Changing a nanobody against a Pullulanibacillus post-transcriptional regulator

The target is a post-transcriptional regulator from Pullulanibacillus, possibly a single domain of it: MHTMDKPIVHGEWDKRLQDLKPFIESKLQEFRLLGLTHIKEKELWAFIKEKMEKEGKKQKKQEWHLYEVVGHIMSVSVNDYMNKIRLEMFQGEDLLTMTQELL

The starting nanobody, numbered sequentially along its chain: QVKLQQSGGGLVQPGGSLRLSCAASESDIVPPISGWYRQAPGNQRELVATIDLLGTTDYADSVKGRFTISRDNAKNTVYLQMNNLEPGDTAVYYCNLYAMYEDGTNRKYWGQGTQVTVSS

Predicted structure:
């Protein structure tokens, strides 16, 4: 019996984490090879879940097939993650706090 | 804590060139993105240029074609080559980097600032 036929309730992807873990680990290795050497599995998985949360909201999606979740894992790129980092650089930053840490 | 040491600023005539340097004190930092900002008196700090770990660069429209950001990973140093300088480029220039640590923390660090003055 294929577990791929059993849907996952939107937002509850962690209940199937054991089935997803080999794909997440493969993507993690890809990111590390491309230079994100300190990225953690938890951070990568959180980023992927954030993208699926947004996608499901747009489509009013309540359930996900396992293959759909795997598809999102495999399609995420290091550039997608770099865009997240670029946006964090543009967030309001307290320059006074940073300068108080100097020297 | 990471310290960013800047150098290379100064006084230059319009049309001149300067190269700014920003060296990180810690050897184990692999910043996914670094950048240069500038702040003129009475203005807010503005982004000038960024470079990421893939080599992708981005520039403010006001400096495109005149400024070039680059990085030497072996020296943990980021550079800003500034050519054809104009009086409007006068500002304190700050480098920054976004550091990701093995313990899962992420931090922004800023350099101390380097004055660039373009005046005839």
């Amino acid at each position: 019996m294929h577990t791929m036929d059993k849907p996952i309730v939107h937002g509850e992807w962690d209940k199937r984490l054991q089935d997803l873990k080999p794909f997440i680990e493969s993507k993690l290795q890809e990111f590390r090879l491309l230079g994100l050497t300190h990225i953690k599995e938890k951070e990568l998985w959180a980023f992927i879940k954030e993208k699926m949360e947004k996608e499901g909201k747009k489509q009013k999606k309540q359930e996900w097939h396992l293959y759909e979740v795997v598809g999102h894992i495999m399609s995420v790129s290091v550039n997608d993650y770099m865009n997240k980092i670029r946006l964090e650089m543009f967030q309001g930053e307290d320059l006074l706090t940073m300068t108080q840490e100097l020297l | 804590q990471v310290k960013l040491q800047q150098s290379g600023g100064g006084l230059v005539q319009p049309g001149g060139s300067l190269r700014l340097s920003c060296a990180a004190s810690e050897s184990d930092i692999v910043p996914p993105i670094s950048g240069w900002y500038r702040q003129a008196p009475g203005n807010q700090r503005e982004l000038v240029a960024t470079i990421d770990l893939l080599g992708t660069t981005d520039y403010a429209d006001s400096v495109k074609g005149r400024f070039t950001i680059s990085r030497d990973n072996a020296k943990n140093t980021v550079y800003l080559q500034m050519n054809n300088l104009e009086p409007g480029d006068t500002a304190v220039y700050y480098c920054n980097l976004y550091a990701m640590y093995e313990d899962g923390t992420n931090r922004k660090y800023w350099g101390q600032g380097t004055q660039v003055t373009v005046s005839s």

Nothing was tested at the bench, so all structures and binding effects here are a model's predictions.

The first step changed P to I at position 32 in CDR1, D to Y at 52 and L to N at 53 in CDR2, and E to Q at 102 in CDR3. The variant ranked worse and was dropped. Originally, P32 and L53 had both rested on target L36 and M82, D52 had formed a salt bridge with target R86, and E102 had met target H38 and K40. The variant could not be placed reliably, leaving the cause open.

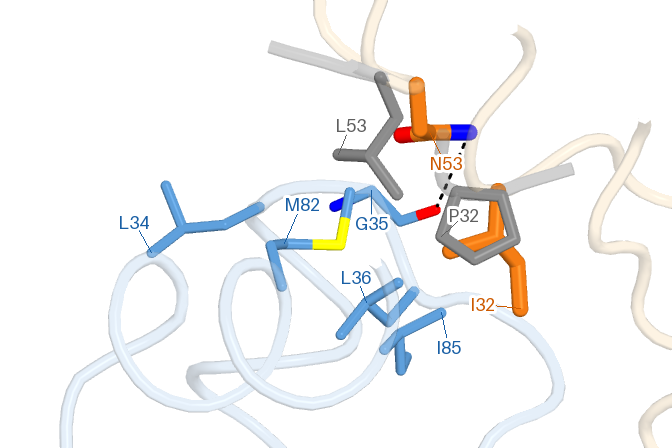
L53N and P32I near target L36, M82 and I85, with old side chains gray, new ones orange and target residues blue. Only one of the repeated predictions is pictured each time, with dashes for its possible hydrogen bonds; a bond that most other predictions lack is treated as absent in the text.

Step two changed P to A at position 32 alone. It outperformed the start in silico and became the working design. Alanine only grazed target M82 and I85, but binder V30 gained contact with target H38, and binder L54 with target M82. Removing proline's backbone constraint may have let the loops settle.

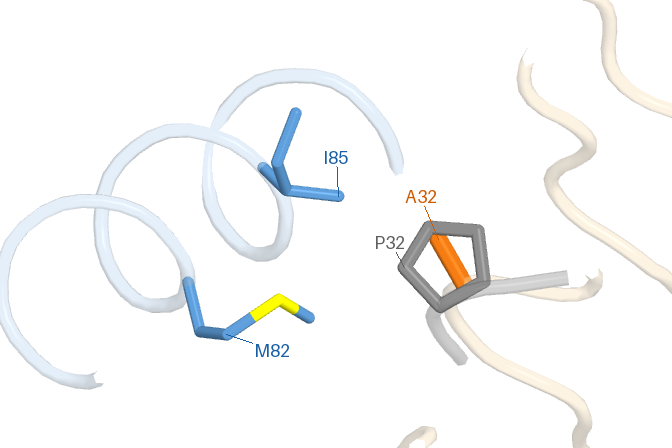
P32A beside target M82 and I85, with the old binder laid onto the new pose.

Next came D to G at position 52, which was predicted to bind far worse and was discarded. No dependable pose emerged. Glycine can neither pair with target R86 nor pack against M82, and it may also have loosened CDR2.

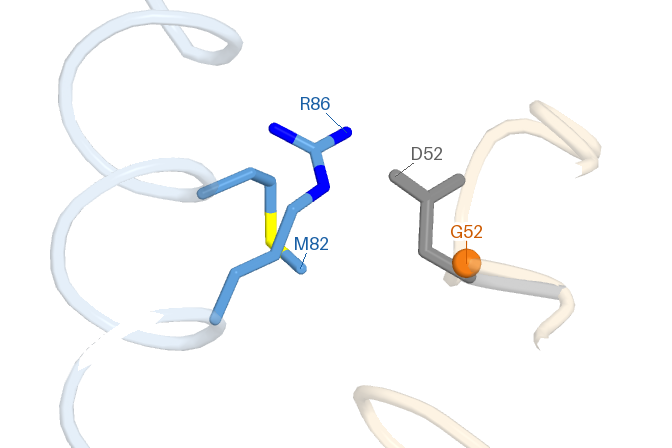
D52G laid onto the earlier pose, near target M82 and R86.

Step four combined V to T at position 30 in CDR1 with E to R at 102 and K to H at 108 in CDR3. The ranking hardly moved, and the working design stayed. T30 traded packing on target H38 for a hydrogen bond to T37. R102 also gave up H38 but kept the backbone bond to target K40. H108 lost lysine's hydrogen bond to the target M89 backbone while reaching L95. Gains and losses may have cancelled.

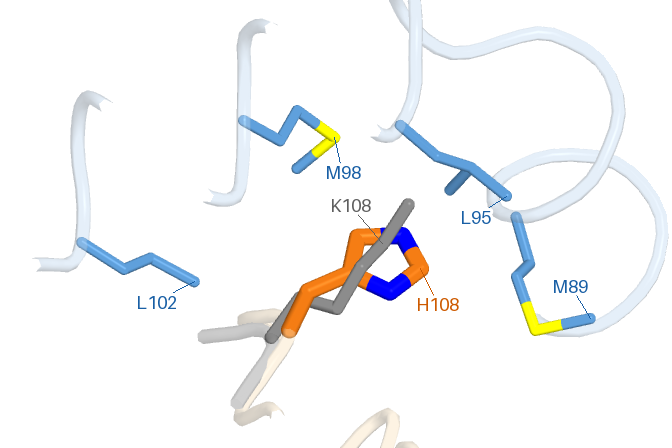
K108H near target M89 and L95, with the old binder laid onto the new pose.

Changing A to G at position 32 and Y to D at 98 in CDR3 made the modelled interaction much weaker, and the pair was dropped. The complex was too uncertain to inspect. Y98 had lain against target I85, E88 and M89, so aspartate plausibly removed useful packing and put like charges together, though glycine may share the blame.

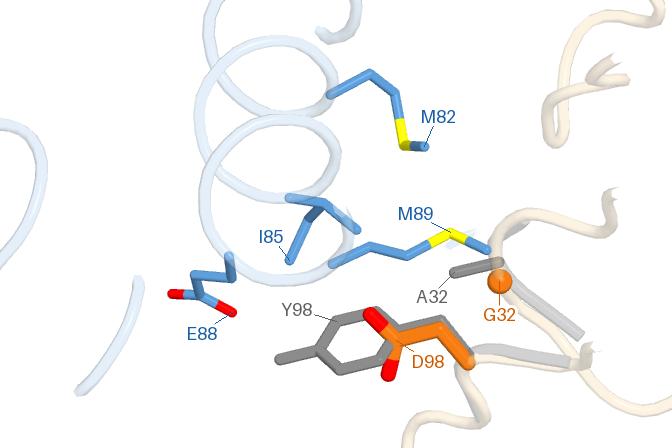
Y98D and A32G laid onto the earlier pose, near target M82, I85, E88 and M89.

Step six changed A to P at position 32, D to N at 52, and, in CDR3, G to K at 104 and T to L at 105. It ranked far worse, gave no trustworthy pose and was set aside. It undid the earlier helpful change and neutralized the partner of target R86, either of which could have hurt. Binder G104 and T105 had made little or no contact.

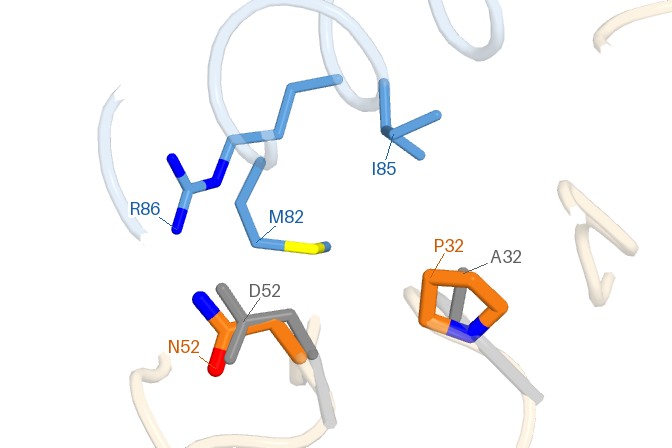
D52N and A32P laid onto the earlier pose, near target M82, I85 and R86.

Step seven brought I to V at position 29 and V to T at 30 in CDR1, plus Y to L at 101 in CDR3. Together they were predicted to strengthen binding and were carried forward. T30 packed against target L36 and hydrogen-bonded to T37 and H38, while positions 29 and 101 still only brushed H38. Threonine's hydroxyl could suit this polar loop, but its effect was not isolated.

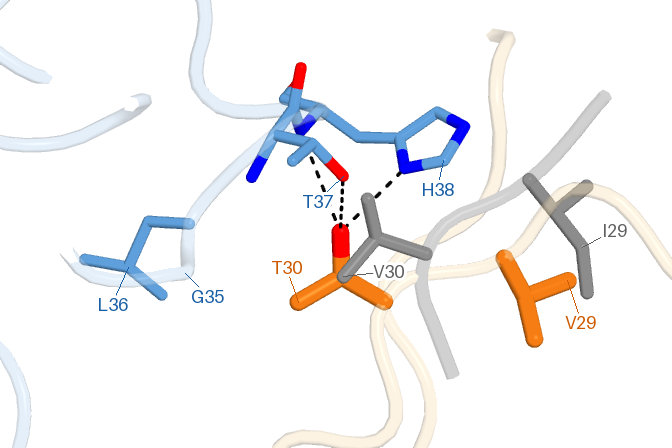
V30T and I29V beside target L36, T37 and H38.

Then came T back to V at position 30, with E to P at 102. This pair ranked better and entered the working design. V30 replaced the hydrogen bonds with packing on target T37 and H38, so those bonds were evidently dispensable. P102 kept both the H38 contact and the backbone bond to target K40, and its ring may have steadied CDR3.

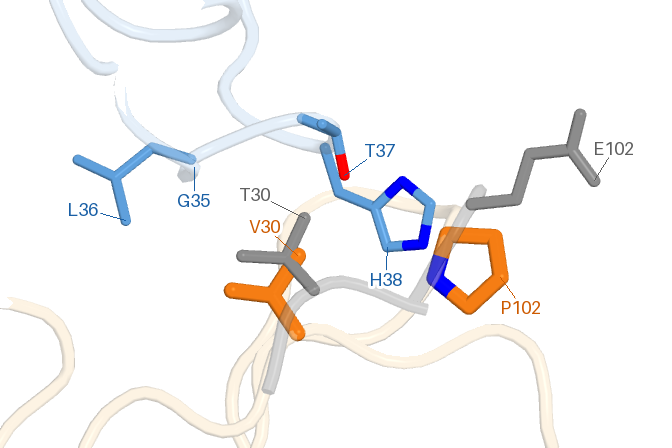
T30V and E102P beside target L36, T37 and H38.

Step nine changed T to V at position 56 in CDR2 and Y to H at 98. It underperformed badly in silico and was rejected. The pose shifted, and position 56 lost its faint touch on target R86. H98 held target M89 but not I85 or E88, while binder N106 and K108 lost hydrogen bonds to E88 and M89, respectively. The smaller, more polar ring probably covered this stretch of helix poorly.

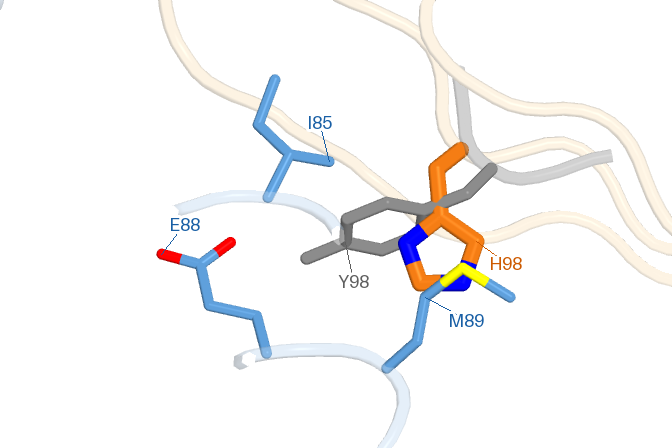
Y98H beside target I85, E88 and M89.

A lone change of D to T at position 52 was predicted to weaken binding and was not kept. Threonine scarcely reached target M82 or R86, and the salt bridge vanished. Binder L53 and L54 also lost contact with target M82 and N79, respectively, suggesting that the acid helped seat CDR2.

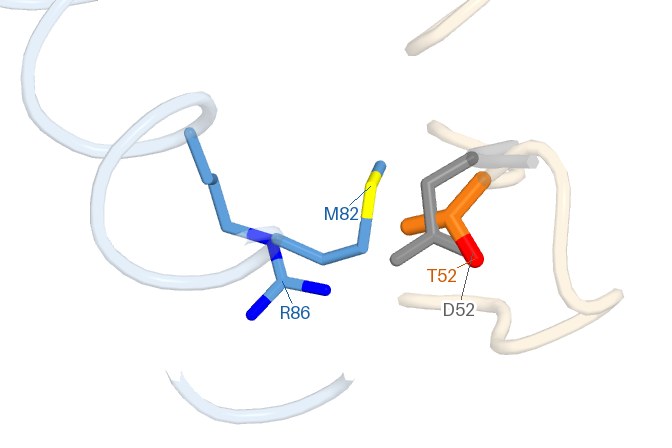
D52T beside target M82 and R86.

Step eleven changed V to T at position 30, L to Y at 101 and P to R at 102. It ranked far worse and was abandoned. T30 hydrogen-bonded to target T37, Y101 skimmed H38, and R102 preserved proline's contacts. However, binder M100 moved from target H38 and I39 to L36. That shift or the loss of proline's rigidity may have mattered, but the contacts do not explain so large a drop.

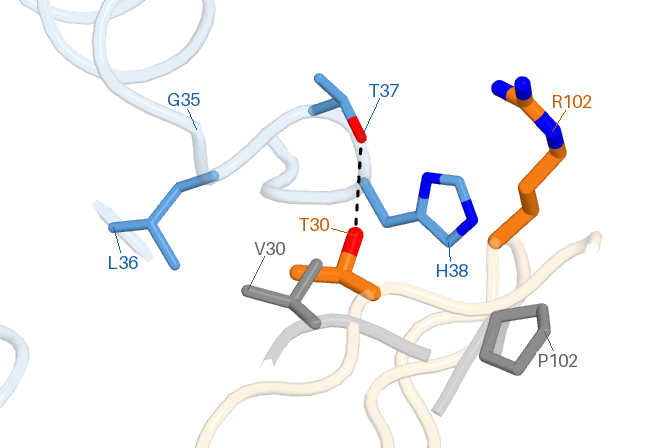
V30T and P102R beside target L36, T37 and H38.

With L to V at position 53, Y to P at 98 and L to F at 101, the next variant was predicted to bind far worse and was dropped. Its placement was unresolved. Valine shortened a side chain that had reached target G35, L36 and M82, while proline removed the aromatic ring and may have distorted the base of CDR3.

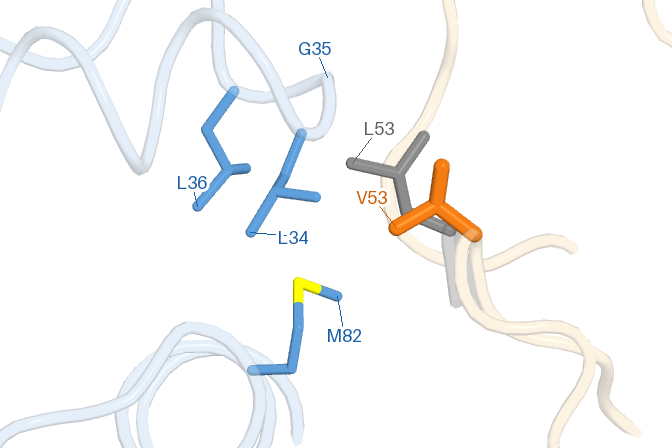
L53V laid onto the earlier pose, near target G35, L36 and M82.

Step thirteen changed P to G at position 102 and D to S at neighboring 103. The modelled interaction became much weaker, so the working design stood. G102 retained the backbone bond to target K40 but lost H38, and S103 was only loosely near target K40 and E43. A floppier loop and the loss of an acid near K40 are both plausible causes.

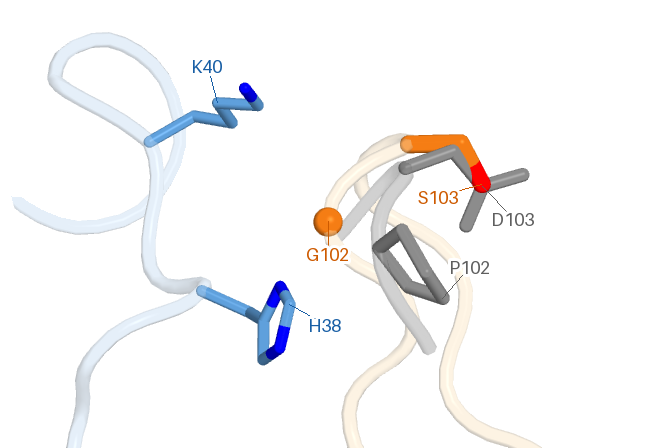
P102G and D103S beside target H38 and K40.

Changing only Y to F at position 98 left predicted binding about the same, and the change was not adopted. Phenylalanine kept the packing on target I85, E88 and M89 without the hydrogen bond to E88. The ring therefore seemed to matter more than its hydroxyl.

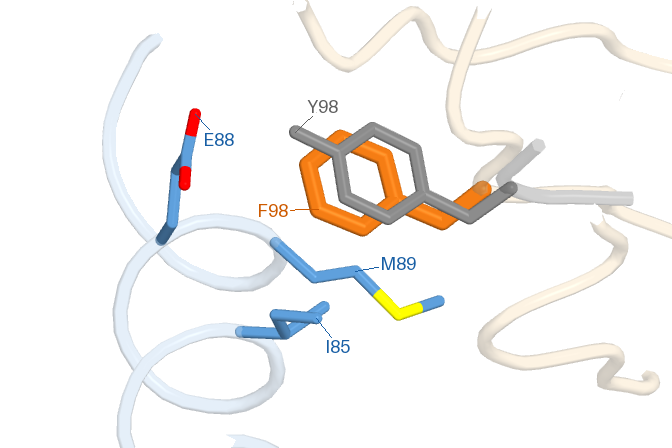
Y98F beside target I85, E88 and M89.

Step fifteen paired L to F at position 101 with K to N at 108. It underperformed in silico and was discarded. F101 remained marginal at target H38, while the shorter N108 lost the bond to the target M89 backbone and most of its packing there. Binder M100 again left target H38 and I39 for L36, as in step eleven, which had also put an aromatic residue at 101.

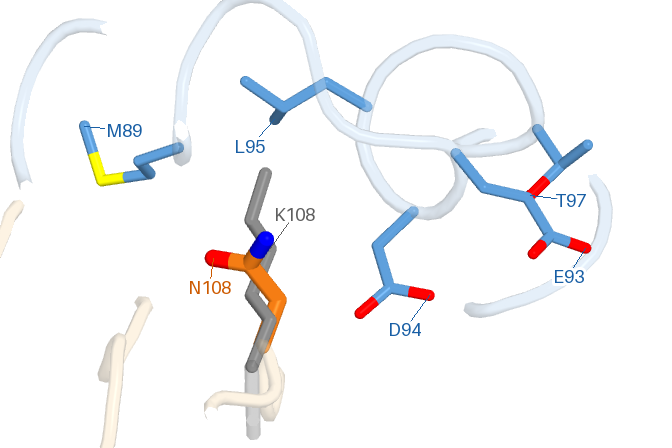
K108N near target M89, D94 and L95.

Step sixteen changed L to F at position 53, Y to W at 98, L to P at 101 and G to A at 104. It ranked far worse and was not retained. With no credible pose, the cause was unclear. Larger rings may have crowded target M82 and I85, or proline and alanine may have bent CDR3.

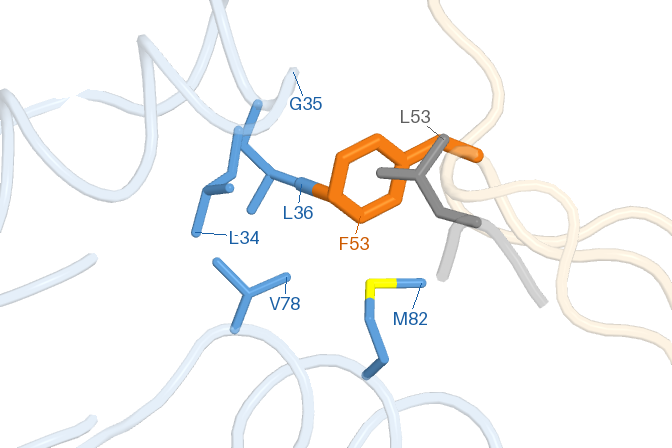
L53F near target G35, L36, V78 and M82.

D to W at position 52, made alone, was predicted to weaken binding sharply and was rejected. Tryptophan lay against target M82, N83 and R86 but offered no salt bridge, and binder L54 lost target N79 and M82. Added bulk apparently could not substitute for charge.

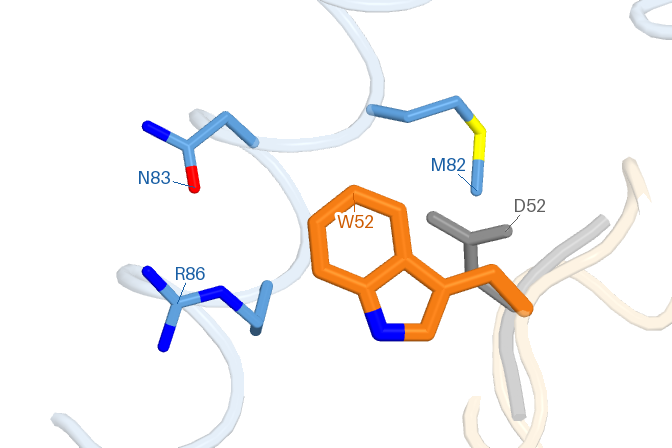
D52W beside target M82, N83 and R86.

Step eighteen changed D to N at position 28 in CDR1, A to L at 32, D to E at 52 and Y to F at 98. It ranked better and became the working design. N28 kept the hydrogen bonds to target H38, and F98 kept tyrosine's packing. L32 now rested fully on target I85, while E52 maintained the salt bridge and packed along R86, although it and binder L54 lost target M82. The extra reach at 32 and 52 may have helped, but neither change was tried alone.

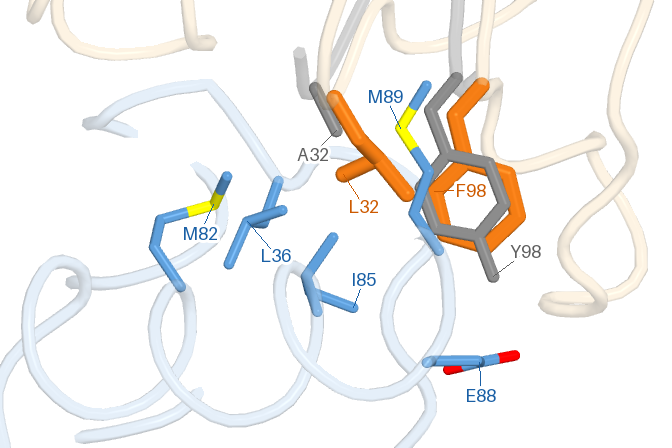
Y98F and A32L near target M82, I85, E88 and M89.

Step nineteen changed L to I at position 32, E to Y at 52, L to I at 101 and P to A at 102. The variant was predicted to bind far worse and was dropped. Its binding mode was uncertain. Losing the acid opposite target R86 fit earlier setbacks, though altered packing on I85 or a looser CDR3 could have contributed.

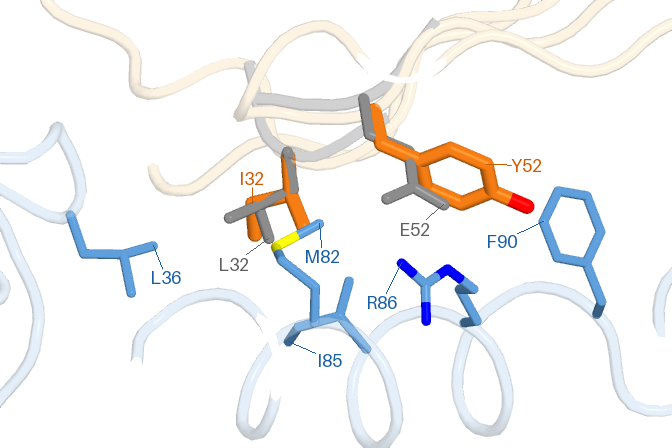
L32I and E52Y laid onto the earlier pose, near target M82, I85 and R86.

The best design came from step eighteen and ranked far better than the start, with a confidently modelled interface: QVKLQQSGGGLVQPGGSLRLSCAASESNVVPLISGWYRQAPGNQRELVATIELLGTTDYADSVKGRFTISRDNAKNTVYLQMNNLEPGDTAVYYCNLFAMLPDGTNRKYWGQGTQVTVSS

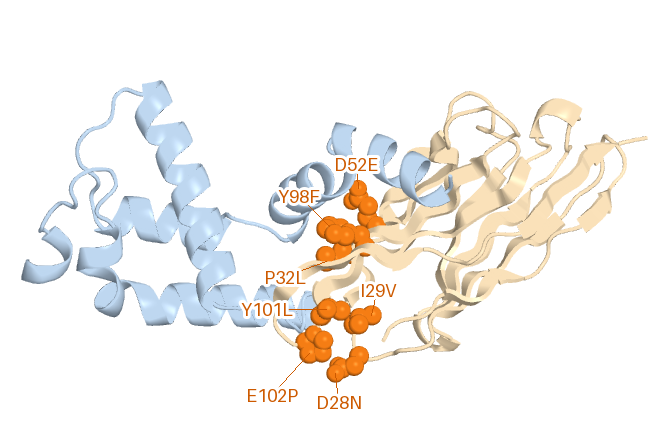
The final complex, with the target pale blue, the binder pale orange and side chains that differ from the start as orange spheres.

Against this target, the predictions favor an acid, D or E, at binder position 52 to pair with target R86, and F or Y at 98 to cover target I85, E88 and M89. Glycine, threonine and tryptophan each did worse at 52, and every variant with another residue at 98 ranked far worse, though always alongside other changes. At 32, alanine beat proline, and leucine reached target I85 in the best design.

Along the target loop from G35 to K40, the preferred binder combination was hydrogen-bonding N28, nonpolar V30, L53 and M100, and P102 with its backbone bond to K40. Aromatic residues at 101 and glycine at 102 appear best avoided, although neither was isolated. Binder K108 supplied a long, positive side chain for target M89 and D94. Nonpolar contacts that were never varied completed the modelled interface: binder I33, L47 and T50 on target F90, L54 on target V78, and framework Y37, R45 and W110 on target M98.